Interviewer: The target is a bacterial DUF366 domain-containing protein.

Target sequence: MNYFIEHKPLNYDGSQLQSLFTYKNFGLKGESIVVFRGSCRVEQNEMVDLEDVLAKDWIYSEDMLHFIVEHFEMDLEKTVIRQRLLMATIKEVLEGQGVKTLMRSGDDLYEDKNKLSVSIATLSPVSSMIHCGLNVSNANTPIPTVGLKNLGIEDVLAFGERVAQRYCTEVQSIRLARCKVRGVC

Starting minibinder: NEEMLEIARALIQFALENPDDLSDEELDEIYDEVVRLVDKFADGDASDEDIEEARRLFQEFFQ

Backbone model:
């Protein structure tokens, strides 16, 4: 599994969650995690989360760090588990940088009641995909939020790269662990 | 058409499982074919010829 950091700003609107996004846009082959920074505006017709659609919610942030993960496996529950693994990985990297005020609640990260993240796990026709967005700042959001800069993170893309590296290492470690176990009776 | 998606998934799995046996051009061919199949599925207009082309490419790698 490889990672890629796009240094050019890219805006996320939900349409990026499609089969082979990384190949089409960056020429990346195989499973991947891509990191980029830009706005987030997801309208109702681009939402994949039924709770958001039923609540008629929309997602907006002017400055967000984005992760798009693509695995070539067609297992939504495993994808939801990997989504939570990504959230836990983000929390651990932040803790290693001195940020110890976060709580993970399922697939979300908070400082107190201030939301740091959005994320979704879904399937495409040929892959399983995760989007995660972390607020960089808390300005102009429709709900109480916290951003990476509010938490003392200065180099946002370098932070994103560290998360991506840890996620790739964890995926490799999980795959190696499958080779080392025997079934039980 | 489920067969078309099954072929697309199988082509990807072949590429993932055989990294040393494929040139960059062969990998490009596989990924471009998967993009084509997914696009045809999304449009709902996959023909028998589209499926036959996918089978032909798959057979080239599984001889």
């Amino acid at each position: 599994m490889n990672y890629f950091i796009e240094h050019k700003p890219l805006n996320y609107d939900g349409s990026q969650l499609q089969s082979l996004f990384t190949y089409k846009n960056f020429g990346l082959k195989g499973e991947s995690i891509v990191v980029f920074r830009g706005s987030c505006r997801v309208e109702q017709n681009e939402m994949v989360d039924l709770e958001d659609v039923l609540a008629k919610d929309w997602i907006y942030s002017e400055d967000m760090l984005h992760f798009i993960v693509e695995h070539f496996e067609m297992d939504l529950e495993k994808t939801v588990i990997r989504q939570r693994l990504l959230m836990a990985t983000i929390k651990e990297v932040l803790e290693g940088q001195g940020v110890k005020t976060l709580m993970r609640s399922g697939d979300d990260l908070y400082e107190d009641k201030n939301k740091l993240s959005v994320s979704i796990a879904t399937l495409s026709p040929v892959s399983s995909m995760i989007h995660c967005g972390l607020n960089v700042s808390n300005a102009n959001t429709p709900i109480p939020t916290v951003g990476l800069k509010n938490l003392g993170i200065e180099d946002v893309l370098a932070f994103g790269e560290r998360v991506a590296q840890r996620y790739c290492t964890e995926v490799q470690s999980i795959r190696l662990a499958r080779c080392k176990v025997r079934g039980v009776c | 058409n489920e067969e078309m998606l099954e072929i697309a998934r199988a082509l990807i799995q072949f590429a993932l499982e055989n990294p040393d046996d494929l040139s960059d051009e062969e990998l490009d061919e596989i990924y471009d074919e998967v993009v084509r199949l997914v696009d045809k599925f999304a449009d709902g207009d996959a023909s028998d010829e589209d499926i036959e082309e996918a089978r032909r490419l798959f057979q080239e790698f599984f001889q």

Designer: Every structure and binding outcome here comes from computation, not measurement.

Interviewer: The first variant makes p.Gln13Asn and p.Leu16Ile in the binder's first helix. Gln13 hydrogen-bonds to the backbone of target Phe72, and Leu16 rests against that residue. Does the binder attach better?

Designer: No, it is predicted to attach about as before, so the start remains the working design. Ile16 keeps the hydrophobic contact, while the shorter Asn13 only grazes target Phe72.

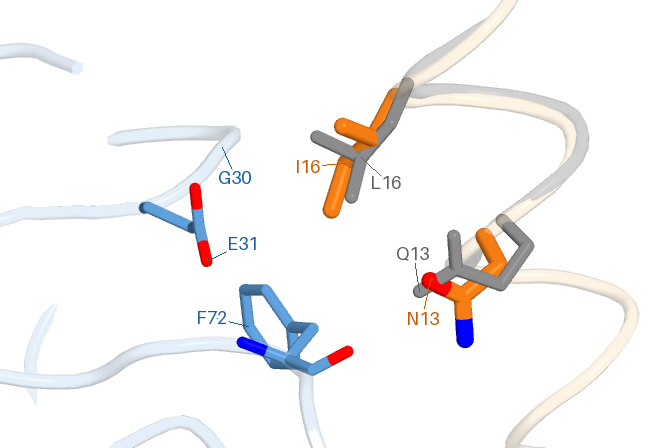
p.Leu16Ile and p.Gln13Asn near target Phe72, with old side chains gray, new ones orange and target residues blue. Throughout, dashed lines are the polar contacts of just the one model drawn; only those that persist from model to model count as bonds in the text.

Interviewer: Is binding enhanced by p.Leu5Ile with p.Asp28Asn? Leu5 touches target Pro125, and Asp28, in the second helix, forms a salt bridge with target Lys29.

Designer: No, predicted binding is essentially unaltered, and neither is kept. Ile5 still meets the proline and Asn28 hydrogen-bonds to the lysine, which suggests that a neutral polar partner can suffice.

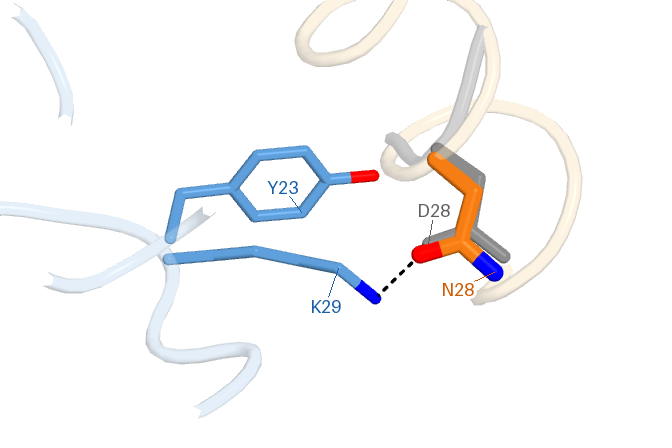
p.Asp28Asn beside target Tyr23 and Lys29.

Interviewer: How does binding shift with p.Ile12Pro and p.Asp28Phe? Ile12 lies against target Phe72 and Val126, and Asp28 pairs with target Lys29.

Designer: It shifts sharply downward in the prediction. Pro12 keeps only target Phe72, and Phe28 trades the salt bridge for contact with target Tyr23. Proline may also distort the first helix, whose Leu5 loses target Pro125.

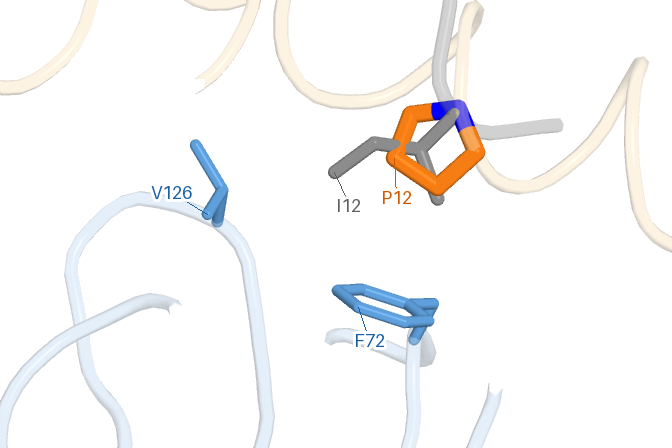
p.Ile12Pro with target Phe72 and Val126.

Interviewer: Up, down or flat for p.Leu16Met with p.Gln63Gly? Leu16 touches target Phe72, while Gln63, at the binder's tail, has no lasting contact.

Designer: Flat, as modelled, so the working design stands. Met16 reaches target Glu31 as well as Phe72, and Gly63 stays clear. Position 16 seems to accept several sizeable hydrophobic side chains.

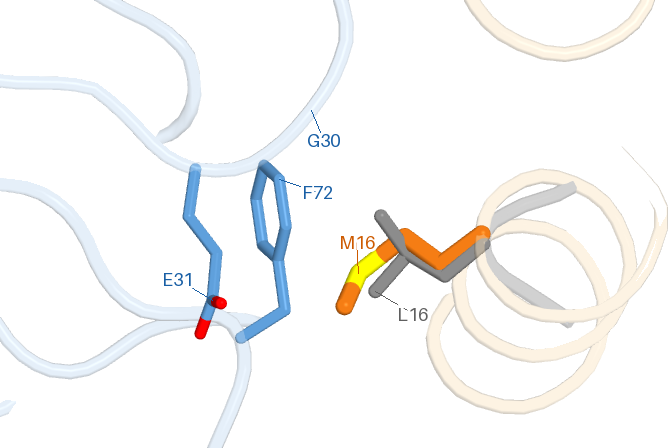
p.Leu16Met near target Gly30, Glu31 and Phe72.

Interviewer: How would p.Leu5Gly, p.Arg9Lys, p.Tyr31His and p.Phe41Met change the interaction? Leu5 and Phe41 touch target Pro125. Arg9 hydrogen-bonds to that proline's backbone and contacts target Met74 and Val126. Tyr31 meets target Leu20, Tyr23 and Lys29 and hydrogen-bonds to the target's Gly30 backbone.

Designer: They are predicted to weaken it greatly, leaving no reliable binding arrangement. Shrinking four interface side chains may remove too much, but I cannot single one out.

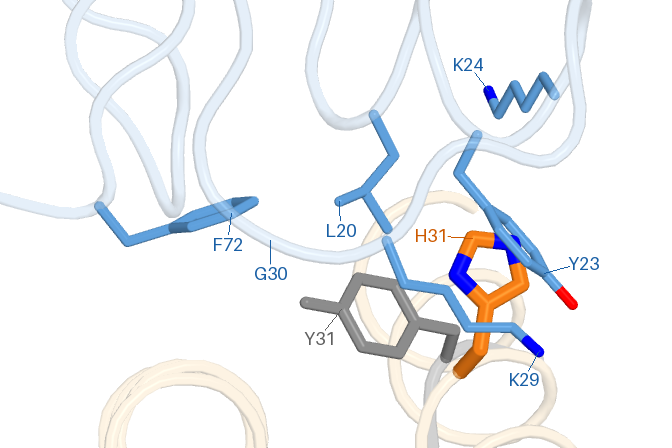
p.Tyr31His, laid onto the earlier design's pose, near target Leu20, Tyr23 and Gly30.

Interviewer: Do p.Ala8Leu and p.Glu60Lys improve complementarity? Ala8, in the first helix, just brushes target Val126. Glu60, in the third, has no stable contact.

Designer: Yes, predicted binding improves, and this becomes the working design. Leu8 now sits against target Val126, plausibly filling space that alanine leaves empty. Lys60 makes no steady contact, though its contribution cannot be separated.

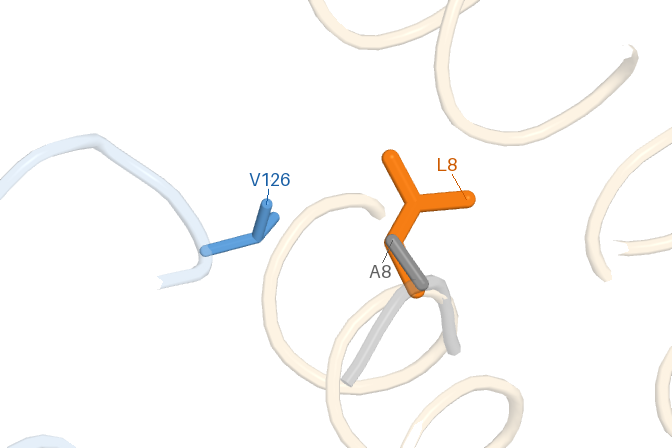
p.Ala8Leu beside target Val126.

Interviewer: Does it attach better with p.Leu5Ile and p.Val38Phe? Both old residues touch target Pro125, and Val38, in the second helix, also touches target Val126.

Designer: No, it is predicted to attach far less well. Phe38 adds target Ser19, but the binder's Arg9, Ile12 and Phe41 lose contacts with target Met74, Val126 and Pro125, respectively. Since Ile5 is tolerated in an earlier variant, I suspect the ring crowds its neighbors.

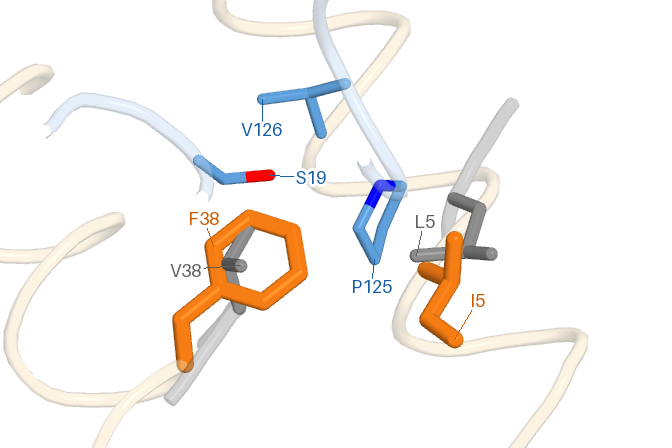
p.Val38Phe and p.Leu5Ile near target Ser19, Pro125 and Val126.

Interviewer: Is binding enhanced by p.Arg9Glu and p.Gln13Phe? The old residues hydrogen-bond to the target backbone at Pro125 and Phe72, respectively.

Designer: No, computed binding is greatly diminished. Glu9 retains only target Met74, and Phe13 hardly reaches target Phe72. Neither side chain can normally donate a hydrogen bond to a backbone carbonyl, which may explain the drop.

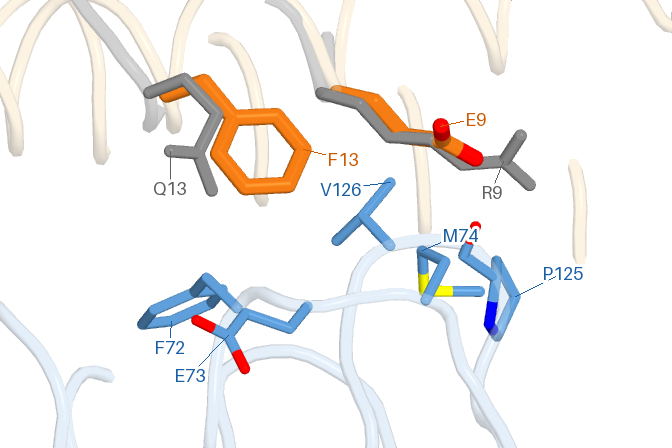
p.Arg9Glu and p.Gln13Phe near target Phe72, Met74 and Pro125.

Interviewer: How does binding shift with p.Arg9Met, p.Asp24Asn, p.Asp28Ser and p.Asp39Glu? Arg9 bonds to target Pro125, and Asp24 skims target Lys29. Asp28 and Asp39 form salt bridges with target Lys29 and Lys24, respectively.

Designer: The prediction shifts downward. Asn24 and Glu39 behave like their predecessors, and Ser28 hydrogen-bonds to target Lys29. Met9 keeps target Met74 and Val126 but loses the backbone bond, so hydrophobic contact alone may not replace arginine.

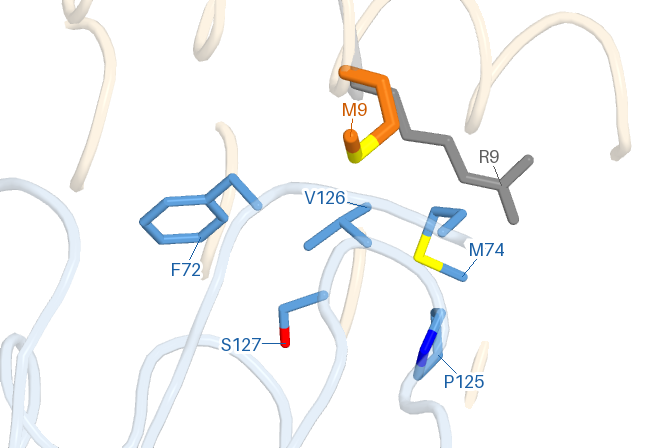
p.Arg9Met near target Met74, Pro125 and Val126.

Interviewer: Up, down or flat for p.Leu5Ile, p.Tyr31Trp, p.Val38Gln and p.Asp39Glu? Leu5 and Val38 touch target Pro125, Tyr31 bonds to target Gly30, and Asp39 pairs with target Lys24.

Designer: Down, by prediction. Ile5 and Glu39 preserve their contacts. Trp31 spreads to target Phe72 but loses the backbone hydrogen bond, and polar Gln38 leaves the proline for target Ser19. Either loss could outweigh the added surface.

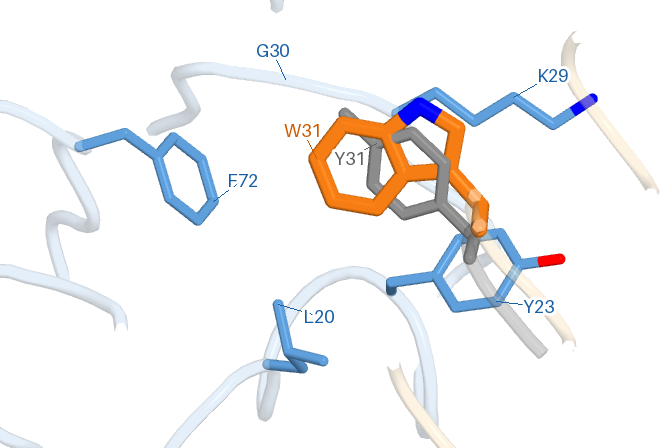
p.Tyr31Trp among target Leu20, Tyr23, Lys29, Gly30 and Phe72.

Interviewer: How would p.Gln13Asn, p.Pro19Ala, p.Phe58Tyr and p.Phe61Tyr change the interaction? Gln13 bonds to target Phe72. Pro19, in the first helix, and both third-helix phenylalanines have no steady target contact.

Designer: They are expected to strengthen it, and all four enter the working design. Asn13 makes the backbone bond this time, and the binder's Ile12 moves from target Val126 to Leu20. The other new residues stay off the target, so contacts explain little. Removing proline might steady the helix.

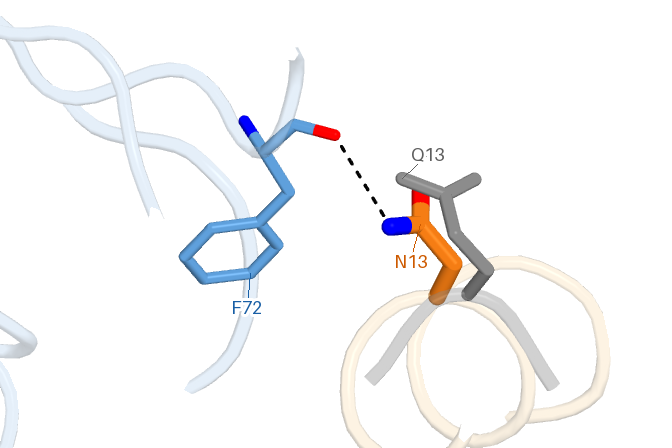
p.Gln13Asn beside target Phe72.

Interviewer: Do p.Leu16Ser and p.Asp39Leu improve complementarity? Leu16 now touches target Glu31 and Phe72, and Asp39 pairs with target Lys24.

Designer: No, modelled binding worsens. Ser16 keeps only target Phe72, and Leu39 has no lasting contact. Lost hydrophobic bulk and a lost salt bridge are both plausible causes.

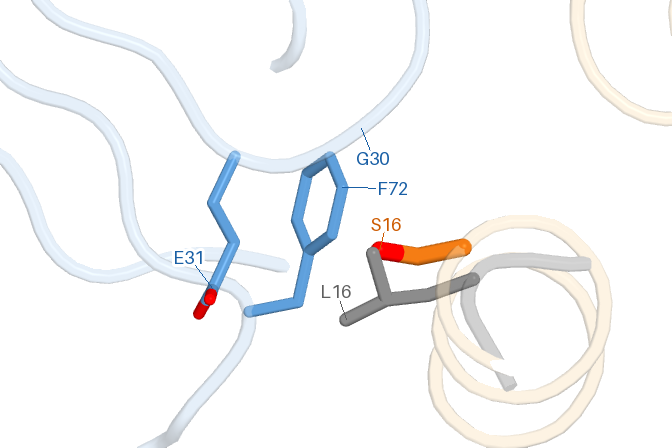
p.Leu16Ser near target Gly30, Glu31 and Phe72.

Interviewer: Does it attach better with p.Asn13Gly, p.Asp24Asn, p.Asp28Met and p.Phe41Leu? Asn13 bonds to target Phe72, Asp24 skims target Lys29, Asp28 pairs with that lysine, and Phe41 touches target Pro125.

Designer: No, it is predicted to attach less well. Gly13 and Leu41 lose their partners, while Asn24 and Met28 only graze the target. The cost probably comes from giving up polar bonds and ring contact together.

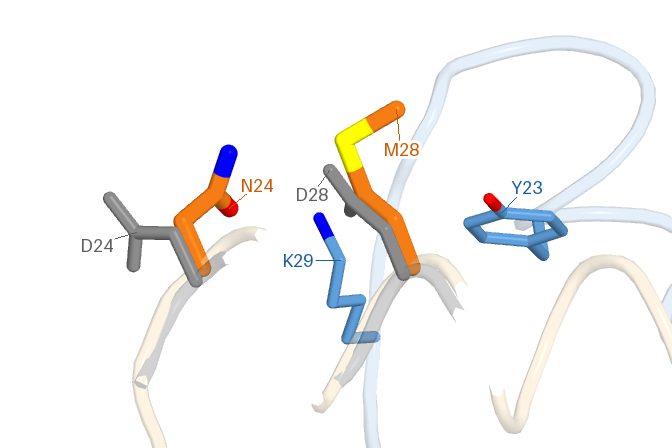
p.Asp28Met and p.Asp24Asn near target Tyr23 and Lys29.

Interviewer: Is binding enhanced by p.Ala10Glu, p.Ile12Val, p.Ala19Pro and p.Glu53Lys? Only Ile12 steadily touches the target, at Leu20 and Phe72.

Designer: No, predicted binding is diminished. The smaller Val12 loses target Leu20, and the other three remain off the interface. Looser packing or the restored proline could be responsible.

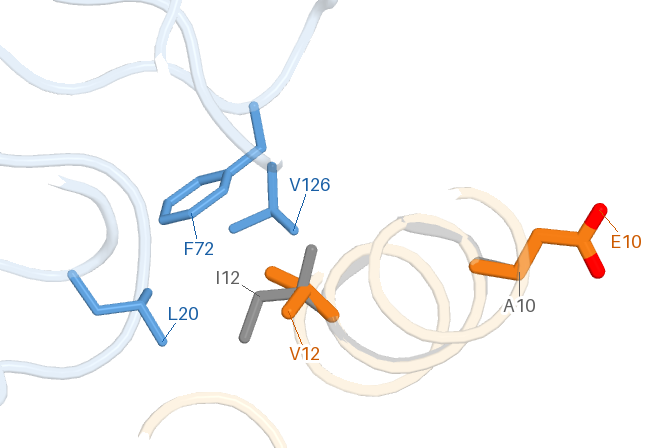
p.Ile12Val and p.Ala10Glu with target Leu20, Phe72 and Val126.

Interviewer: How does binding shift with p.Arg9Ala, p.Leu16Val, p.Asp28Arg and p.Tyr31Phe? Arg9 and Tyr31 bond to the target backbone, Leu16 touches target Glu31 and Phe72, and Asp28 pairs with target Lys29.

Designer: It shifts far downward in the prediction. Val16 holds its contacts, but Ala9 and Phe31 cannot make those bonds, and the binder's Asn13 loses its own. Arg28 puts positive charge near target Lys29, which pairs with the binder's Asp24 instead. The lost backbone bonds probably matter.

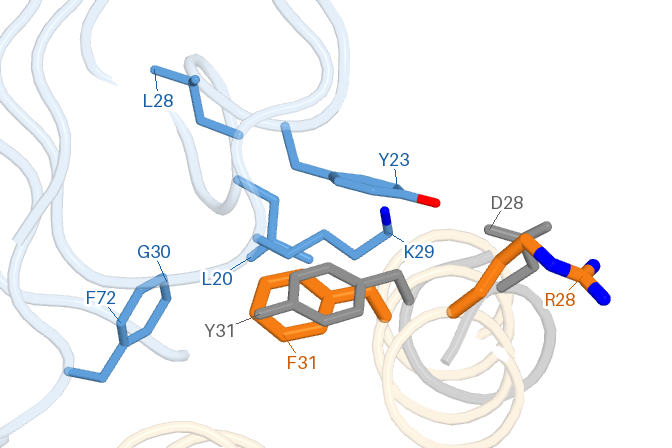
p.Tyr31Phe and p.Asp28Arg near target Tyr23, Lys29 and Gly30.

Interviewer: Up, down or flat for p.Ile12Trp, p.Tyr31Trp, p.Val35Met and p.Phe41Ile? On the target, Ile12 touches Leu20 and Phe72, Tyr31 meets Tyr23, Lys29 and Gly30, Val35 contacts Leu20, Tyr23 and Lys24, and Phe41 touches Pro125.

Designer: Far down, as computed, with no trustworthy placement on the target. Three enlarged side chains may overfill the interface, though that is only an inference.

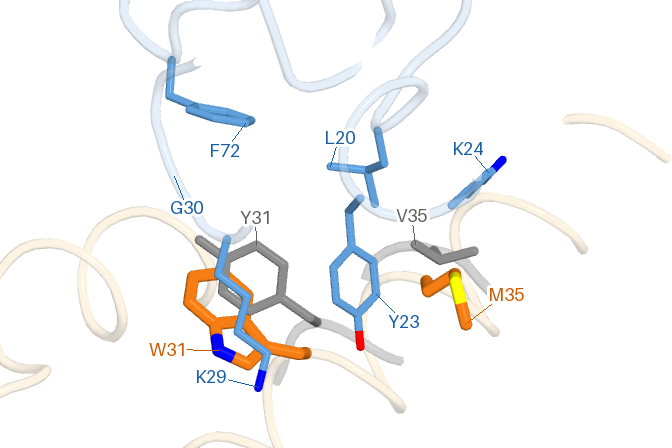
p.Tyr31Trp and p.Val35Met near target Leu20, Tyr23 and Lys24.

Interviewer: Which design comes out best?

Designer: The one carrying p.Ala8Leu, p.Gln13Asn, p.Pro19Ala, p.Phe58Tyr, p.Glu60Lys and p.Phe61Tyr. It is predicted to bind far better than the start, with a confidently modelled interface.

Final sequence: NEEMLEILRALINFALENADDLSDEELDEIYDEVVRLVDKFADGDASDEDIEEARRLYQKYFQ

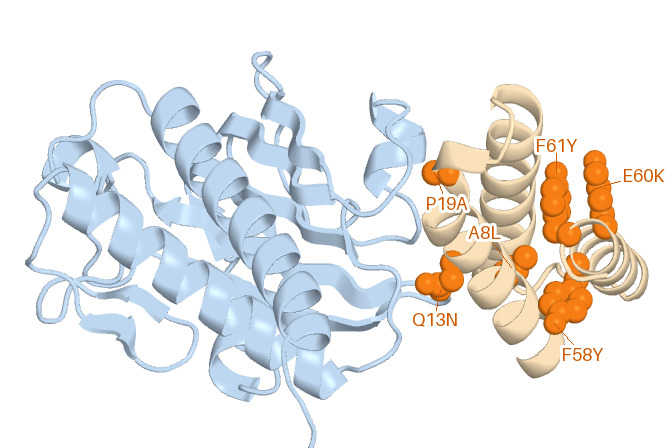
The final complex, with the target pale blue, the binder pale orange and side chains that differ from the start as orange spheres.

Interviewer: What does this target want from a binder?

Designer: The predictions favor well-fitted hydrophobic side chains on the first two helices. The binder's Leu5, Val38 and Phe41 gather around target Pro125, Ile12 and Leu16 cover target Phe72, and Val34 and Val35 meet target Leu20. Leucine at position 8 arrives with a gain, though its contact with target Val126 is not a steady feature of the final model.

They also favor hydrogen bonds to the target's loop backbones: Arg9 to target Pro125, an amide at 13 to target Phe72, and Tyr31 to target Gly30. The binder's Asp32 bonds to target Tyr23, while Asp28 and Asp39 pair with target Lys29 and Lys24, although asparagine seems acceptable at 28.

Avoid replacing Arg9 or Tyr31, putting proline in the first helix, adding large rings at 12 or 38, or placing hydrophobic or positive residues opposite the target's lysines. These cautions all come from combined edits, so each is tentative.